# Editing an antibody Fv against TusC

Target, the bacterial sulfurtransferase complex subunit TusC: MHKKFLFVLRKPPFNGVSMQETLDSVLTIAAFDQAVSLLLLDDGVFQLKNGQQPDRFGMKDTAAVFGALEIYDIHDIRVEVESLQERGLKPRDLCLPVREIYRKDVAGYMKEFDVVLAG

Starting Fv, its heavy (HC) and light (LC) chains each numbered sequentially: VH: EVQLVQSGAEVKKPGSSVKVSCKASGGTFSQYATSWVRQAPGQGLEWMGAIFALFDNINYAQKFQGRVTITADESTSTAYMELSSLRSEDTAVYYCARVNINKYDLDYWGQGTLVTVSS VL: NFMLTQPHSVSESPGKTVTISCTRSSGNIYNIFIQWYQQRPGSAPTTVIYENKKRPSGVPDRFSGSIDSSSNSASLTISGLKTEDEADYYCQSLLSFTFISIFGGGTKLTVL

Here is the predicted structure of the unmutated complex.
Amino acid sequence: MHKKFLFVLRKPPFNGVSMQETLDSVLTIAAFDQAVSLLLLDDGVFQLKNGQQPDRFGMKDTAAVFGALEIYDIHDIRVEVESLQERGLKPRDLCLPVREIYRKDVAGYMKEFDVVLAG
Amino acid sequence: EVQLVQSGAEVKKPGSSVKVSCKASGGTFSQYATSWVRQAPGQGLEWMGAIFALFDNINYAQKFQGRVTITADESTSTAYMELSSLRSEDTAVYYCARVNINKYDLDYWGQGTLVTVSS
Amino acid sequence: NFMLTQPHSVSESPGKTVTISCTRSSGNIYNIFIQWYQQRPGSAPTTVIYENKKRPSGVPDRFSGSIDSSSNSASLTISGLKTEDEADYYCQSLLSFTFISIFGGGTKLTVL
Repeated sequence: MHKKFLFVLRKPPFNGVSMQETLDSVLTIAAFDQAVSLLLLDDGVFQLKNGQQPDRFGMKDTAAVFGALEIYDIHDIRVEVESLQERGLKPRDLCLPVREIYRKDVAGYMKEFDVVLAG
Repeated sequence: EVQLVQSGAEVKKPGSSVKVSCKASGGTFSQYATSWVRQAPGQGLEWMGAIFALFDNINYAQKFQGRVTITADESTSTAYMELSSLRSEDTAVYYCARVNINKYDLDYWGQGTLVTVSS
Repeated sequence: NFMLTQPHSVSESPGKTVTISCTRSSGNIYNIFIQWYQQRPGSAPTTVIYENKKRPSGVPDRFSGSIDSSSNSASLTISGLKTEDEADYYCQSLLSFTFISIFGGGTKLTVL
């Protein structure tokens, strides 16, 4: 059975939690031939912010994230515009290319998915 | 209004190089990647490579790896594509196009630059 | 990466409907977004469909796009064909993190 999964990231990586832990869950579900999308809301926008990693790891972590996402056909990462604006960020401040979504459209977008998970 | 204006047609000898420019106006050059696509006479579209300078993100089609160099100058809003070791098979119209990540399309195209390789 | 395969040519009469297919060679069509471009002779391509089925402003609603998981393909459908629709049509997918564009081989549409 083919299901559409959405991972919703609302929490920052302040306690050592990183995109890597979310990525492990995403890749597990994608390995079972399920469609996976990511949505960044609220402080979740910081999960992909440039400079979240030490300089030594930032470039390598970005390349590893790109490689994993490409391998599993994950191309739909969206960020809430209002969440970025409220935090003084723009899409280019993130380490991956992302699509914009306005807050008014988030609830309708979530309804397009069979399973919605907290990241 | 967004425009991409390319340098003029060129006639080249086998073994030489060509450098095609693509100047963007009417939009924010730094917010978009630039893609290079060629089309030999009577043939289909062939992706050559793309650059998103802000992320230092440059990718080439394997077929052109080692012969193509794509660069960008953000201060002049200009992308460049240089193809070396030219052969007669490289006779084509070379296009630059702007990548719109939010819609996944190449939304504005340059007028094309005819490069003719003949002895 | 994967390939996108299109028929080399299709033809149909004015006023009729034509469908152009675009088949993904490996991996699932459901996991990517398909764009469609129209190219008239001597001109650069222009987008007629993005994200499988969405139309840019100015593209008539007789152009529509769809995807089908069972055939692993996308389709461009043009209803009410006009002679001005005679062009080459390309499907494409963007690998959004590397900006790689994968194009289909193109389909020549003839309106008889």

All structures and outcomes here are computed predictions, untested by experiment.

## The edges: around target H2, R92 and R99

Round 1 tries HC Y104Q + LC Y30G. HC Y104 hydrogen-bonds to target H75's backbone and rests against R99, while LC Y30 grazes target H2. Is the pair good or bad news for binding?

Result: Bad news, as predicted binding suffers, and the start remains the current lead. The variant cannot be placed reliably, so contacts offer no explanation.

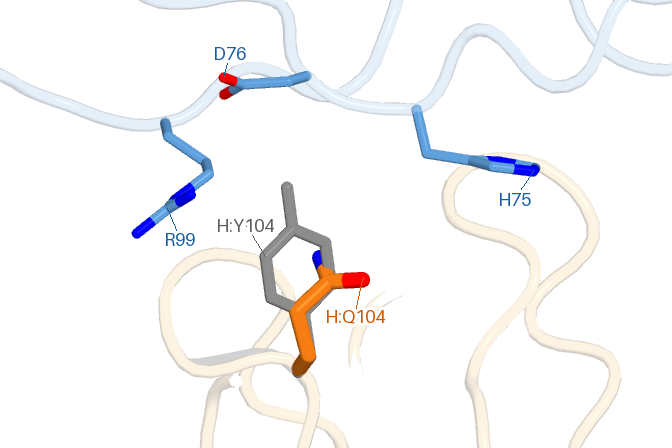
HC Y104Q overlaid on the earlier pose near target H75, D76 and R99, with the old side chain gray, the new orange and target residues blue. Only one of the repeated predictions is pictured each time, with dashes for its possible hydrogen bonds; the text counts only contacts that most of the models share.

Round 2 tries HC F55H, replacing a ring that leans on target R92. Which binds more strongly, variant or current lead?

Result: The variant is predicted to, and becomes the current lead. HC H55 hydrogen-bonds to target P91's backbone, which phenylalanine's side chain cannot do and which may explain the gain.

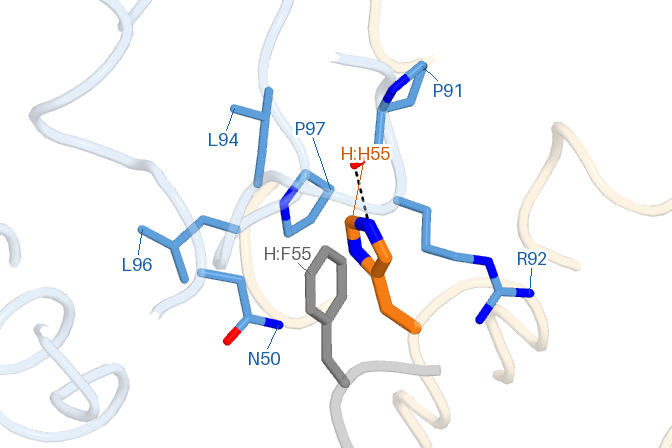
HC F55H beside target P91, R92, L94, L96 and P97.

Round 3 tries HC N102E. The asparagine bonds through its backbone to target R99 and also hydrogen-bonds to E100's backbone. How does recognition change?

Result: Modelled recognition is about the same, and the edit is dropped. Both bonds survive, and added packing on target R99 may be offset by repulsion from E100.

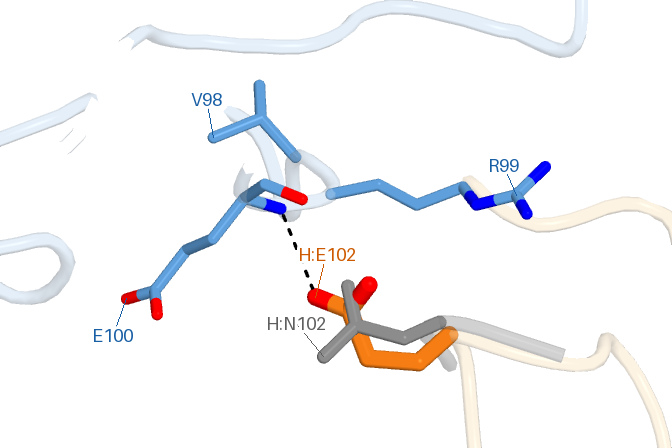
HC N102E beside target V98, R99 and E100.

## The E70 helix and the stretch from P91 to E100

Round 4 tries LC T98Y, where threonine has no lasting target contact. Is that good or bad news for binding?

Result: The prediction is neutral, so threonine stays. Tyrosine lies against target F66 and E70, but covering more of this helix apparently adds little.

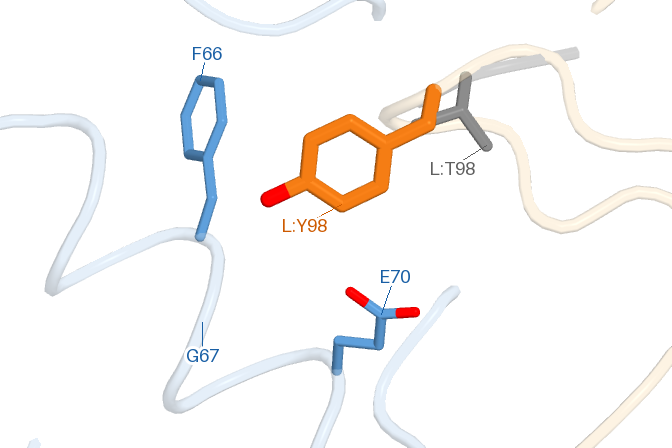
LC T98Y beside target F66, G67 and E70.

Round 5 tries HC H55V + HC Y104E. HC H55 bonds to target P91's backbone, and HC Y104 to target D76, R99 and H75's backbone. Which ranks higher, variant or current lead?

Result: The current lead is predicted to bind far more strongly. The variant has no dependable bound structure, and neither edit can be blamed alone.

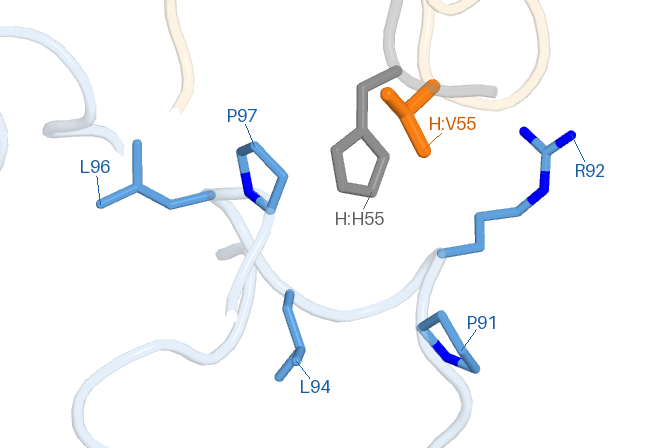
HC H55V overlaid on the earlier pose near target P91, R92, L94, L96 and P97.

Round 6 tries LC T98S, again replacing the threonine that lacks a steady partner. How does this alter recognition?

Result: Predicted recognition improves greatly, and the edit is kept. Serine hydrogen-bonds to target E70 through both backbone and side chain, while LC L95 and LC S96 gain contacts with target H75. Shedding threonine's methyl group probably lets the loop settle against the helix while retaining a hydroxyl.

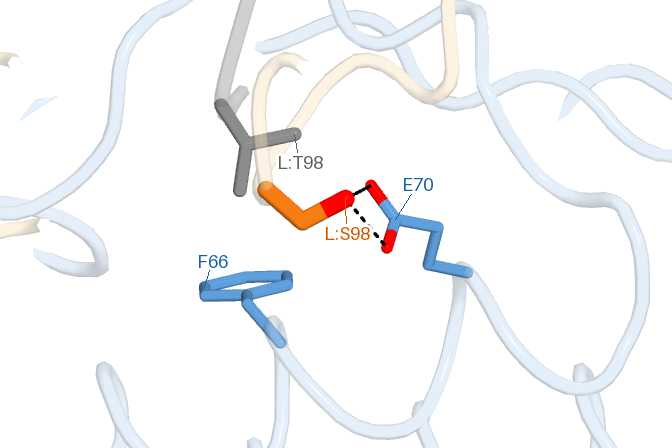
LC T98S beside target F66 and E70.

Round 7 tries HC H55W. The histidine now bonds to target L94's backbone and sits against L96 and P97. Does the edit help or hurt?

Result: Computed binding suffers badly, so histidine stays. Tryptophan keeps the packing but loses the bond, and LC S96 loses its backbone bond to target H75. The double ring may be too bulky here.

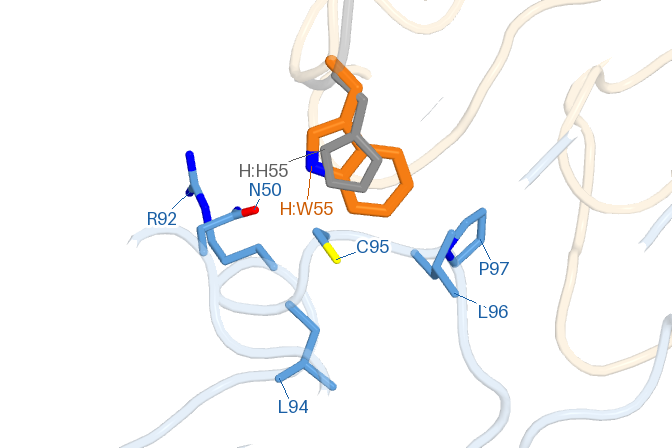
HC H55W beside target L94, C95, L96 and P97.

Round 8 tries HC N102F + HC Y104M. HC N102 bonds to target R99 and E100's backbone, and HC Y104 to target R99 and H75's backbone. Which design holds TusC more tightly?

Result: The current lead, by a wide predicted margin. Removing both polar side chains may be costly, but no trustworthy structure emerges to show why.

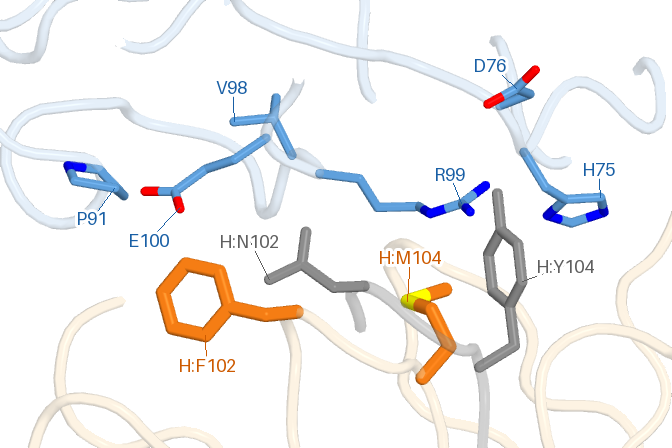
HC N102F + HC Y104M near target H75, D76, R99 and E100.

## The flanks and the patch at target L96 and P97

Round 9 tries HC Q31D + LC Y30G. HC Q31 has no stable target contact, while LC Y30 rests on target H2 and hydrogen-bonds to D33. What happens to recognition?

Result: Modelled recognition improves, and both edits carry forward. HC D31 forms a salt bridge with target R92. LC G30 only brushes target H2 and A35, but LC N31 gains a bond to H2 and LC I32 meets target D73. Charge pairing, a more flexible loop or both could contribute.

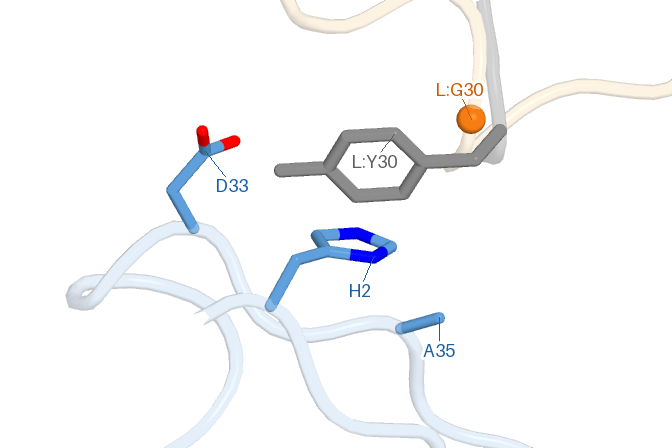
LC Y30G beside target H2, D33 and A35.

Round 10 tries HC H55Y + HC Y104Q. HC H55 bonds to target L94's backbone and touches L96, while HC Y104 still engages target H75 and R99. Is this good or bad news for binding?

Result: Good news, as predicted binding rises and both edits join the current lead. HC Y55 spans target C95, L96 and P97, and HC Q104 retains only the packing on R99. HC F52 also reaches target P97, and HC I101 gains a backbone bond to R99. Broader nonpolar contact may help, though the edits cannot be credited separately. Both edits from round 1 are now present, which suggests their effects depend on the surrounding sequence.

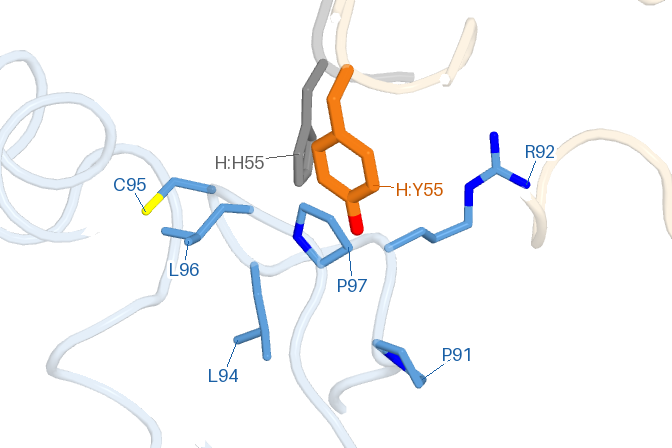
HC H55Y beside target L94, C95, L96 and P97.

Round 11 tries HC L54E, replacing a leucine that lies against target R92. Which binds more strongly, variant or current lead?

Result: Neither, as they are predicted to be about equal, and leucine stays. Glutamate finds no steady partner despite the nearby arginine, although LC E51 gains a salt bridge with target R78.

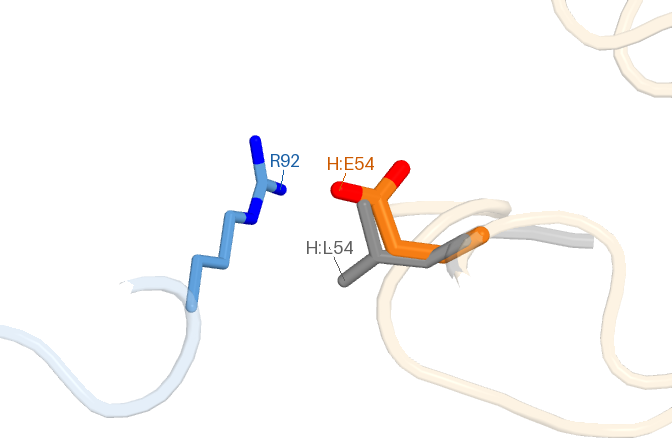
HC L54E near target R92.

Round 12 tries HC Y55R, replacing the ring that covers target C95, L96 and P97. How does recognition respond?

Result: Predicted recognition worsens, so tyrosine stays. Arginine bonds to target L94's backbone but gives up the packing, and HC I101 and HC Q104 lose contacts with target R99. A hydrogen bond alone seems insufficient on this largely nonpolar patch.

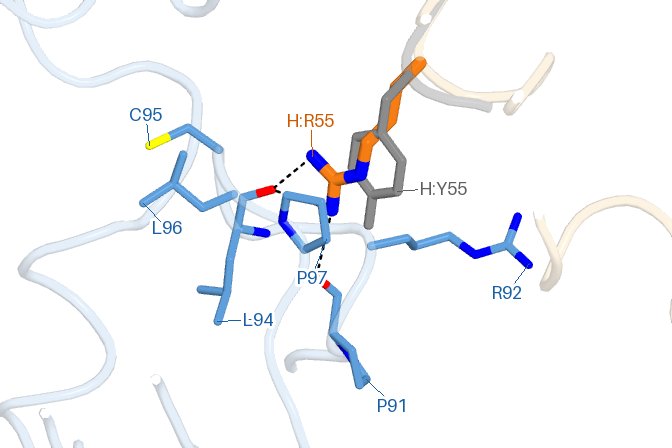
HC Y55R beside target L94, C95, L96 and P97.

## Contacts at target P97, H75 and E70

Round 13 tries HC F52S + LC L94G. HC F52 rests on target P97, while LC L94 skims target H75. Does the pair help or hurt?

Result: Computed binding suffers, and both edits are dropped. Glycine still skims target H75, but serine loses P97, and HC I101 and HC N102 lose their backbone bonds to target R99. The phenylalanine may brace that neighbouring loop, though the glycine could also be responsible.

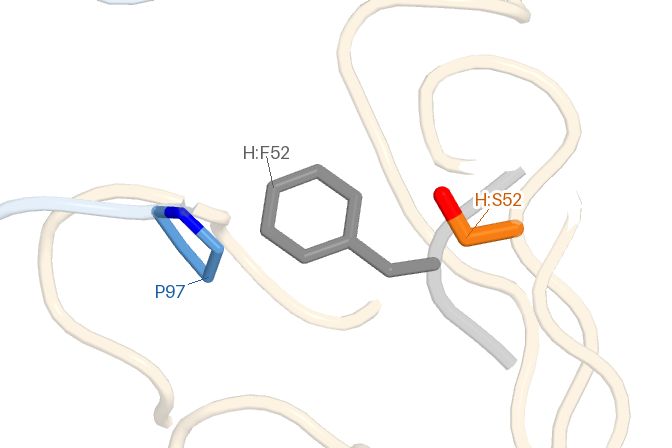
HC F52S near target P97.

Round 14 tries LC S98K, replacing the serine whose backbone and hydroxyl bond to target E70. Which design ranks higher?

Result: The current lead is predicted to bind more strongly. Despite its opposite charge, lysine hardly meets target E70, and LC L95 loses its packing there too. The site probably suits a short hydrogen-bond donor better than a long one.

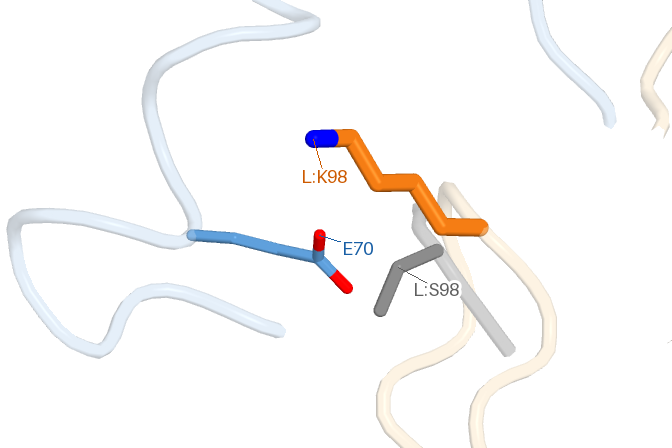
LC S98K beside target E70.

## The whole interface

The best design comes from round 10 and is predicted to bind far better than the start. It carries HC Q31D + HC F55Y + HC Y104Q + LC Y30G + LC T98S.

Its sequence: VH: EVQLVQSGAEVKKPGSSVKVSCKASGGTFSDYATSWVRQAPGQGLEWMGAIFALYDNINYAQKFQGRVTITADESTSTAYMELSSLRSEDTAVYYCARVNINKQDLDYWGQGTLVTVSS VL: NFMLTQPHSVSESPGKTVTISCTRSSGNIGNIFIQWYQQRPGSAPTTVIYENKKRPSGVPDRFSGSIDSSSNSASLTISGLKTEDEADYYCQSLLSFSFISIFGGGTKLTVL

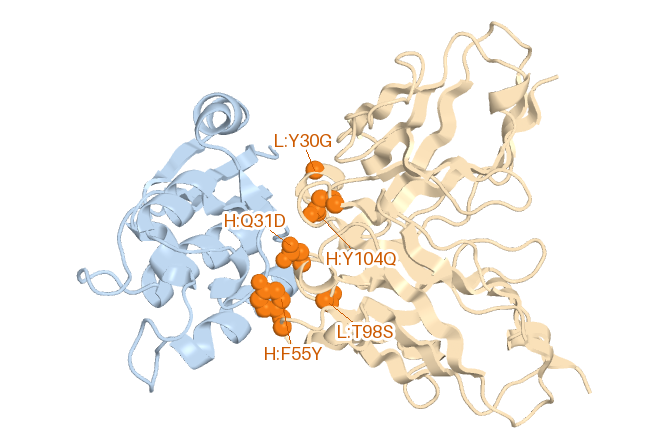
The final complex, with TusC pale blue, the binder pale orange and side chains that differ from the start as orange spheres.

What does TusC want from a binder? The predictions most clearly favor a small hydroxyl side chain at LC 98, facing target E70. At HC 55 they favor a single ring with a polar group, histidine or tyrosine, against target L96 and P97. Aromatic HC F52 and LC F99 also cover P97, and LC F97 fits against target F66, I77 and L96.

Around this core, the favored design keeps backbone bonds from HC I101 and HC N102 to target R99, hydrogen bonds from the small polar LC N31 and LC S96, and salt bridges from LC R24 to target D73 and LC E51 to target R99. HC D31, HC Q104 and LC G30 are supported only in combination, and the HC D31 salt bridge does not persist in the final model.

The predictions argue against tryptophan or arginine at HC 55, lysine at LC 98, making HC 102 and HC 104 both nonpolar, and shrinking HC 52 and LC 94 together. They also caution against adding a complementary charge at the expense of existing packing or hydrogen bonds.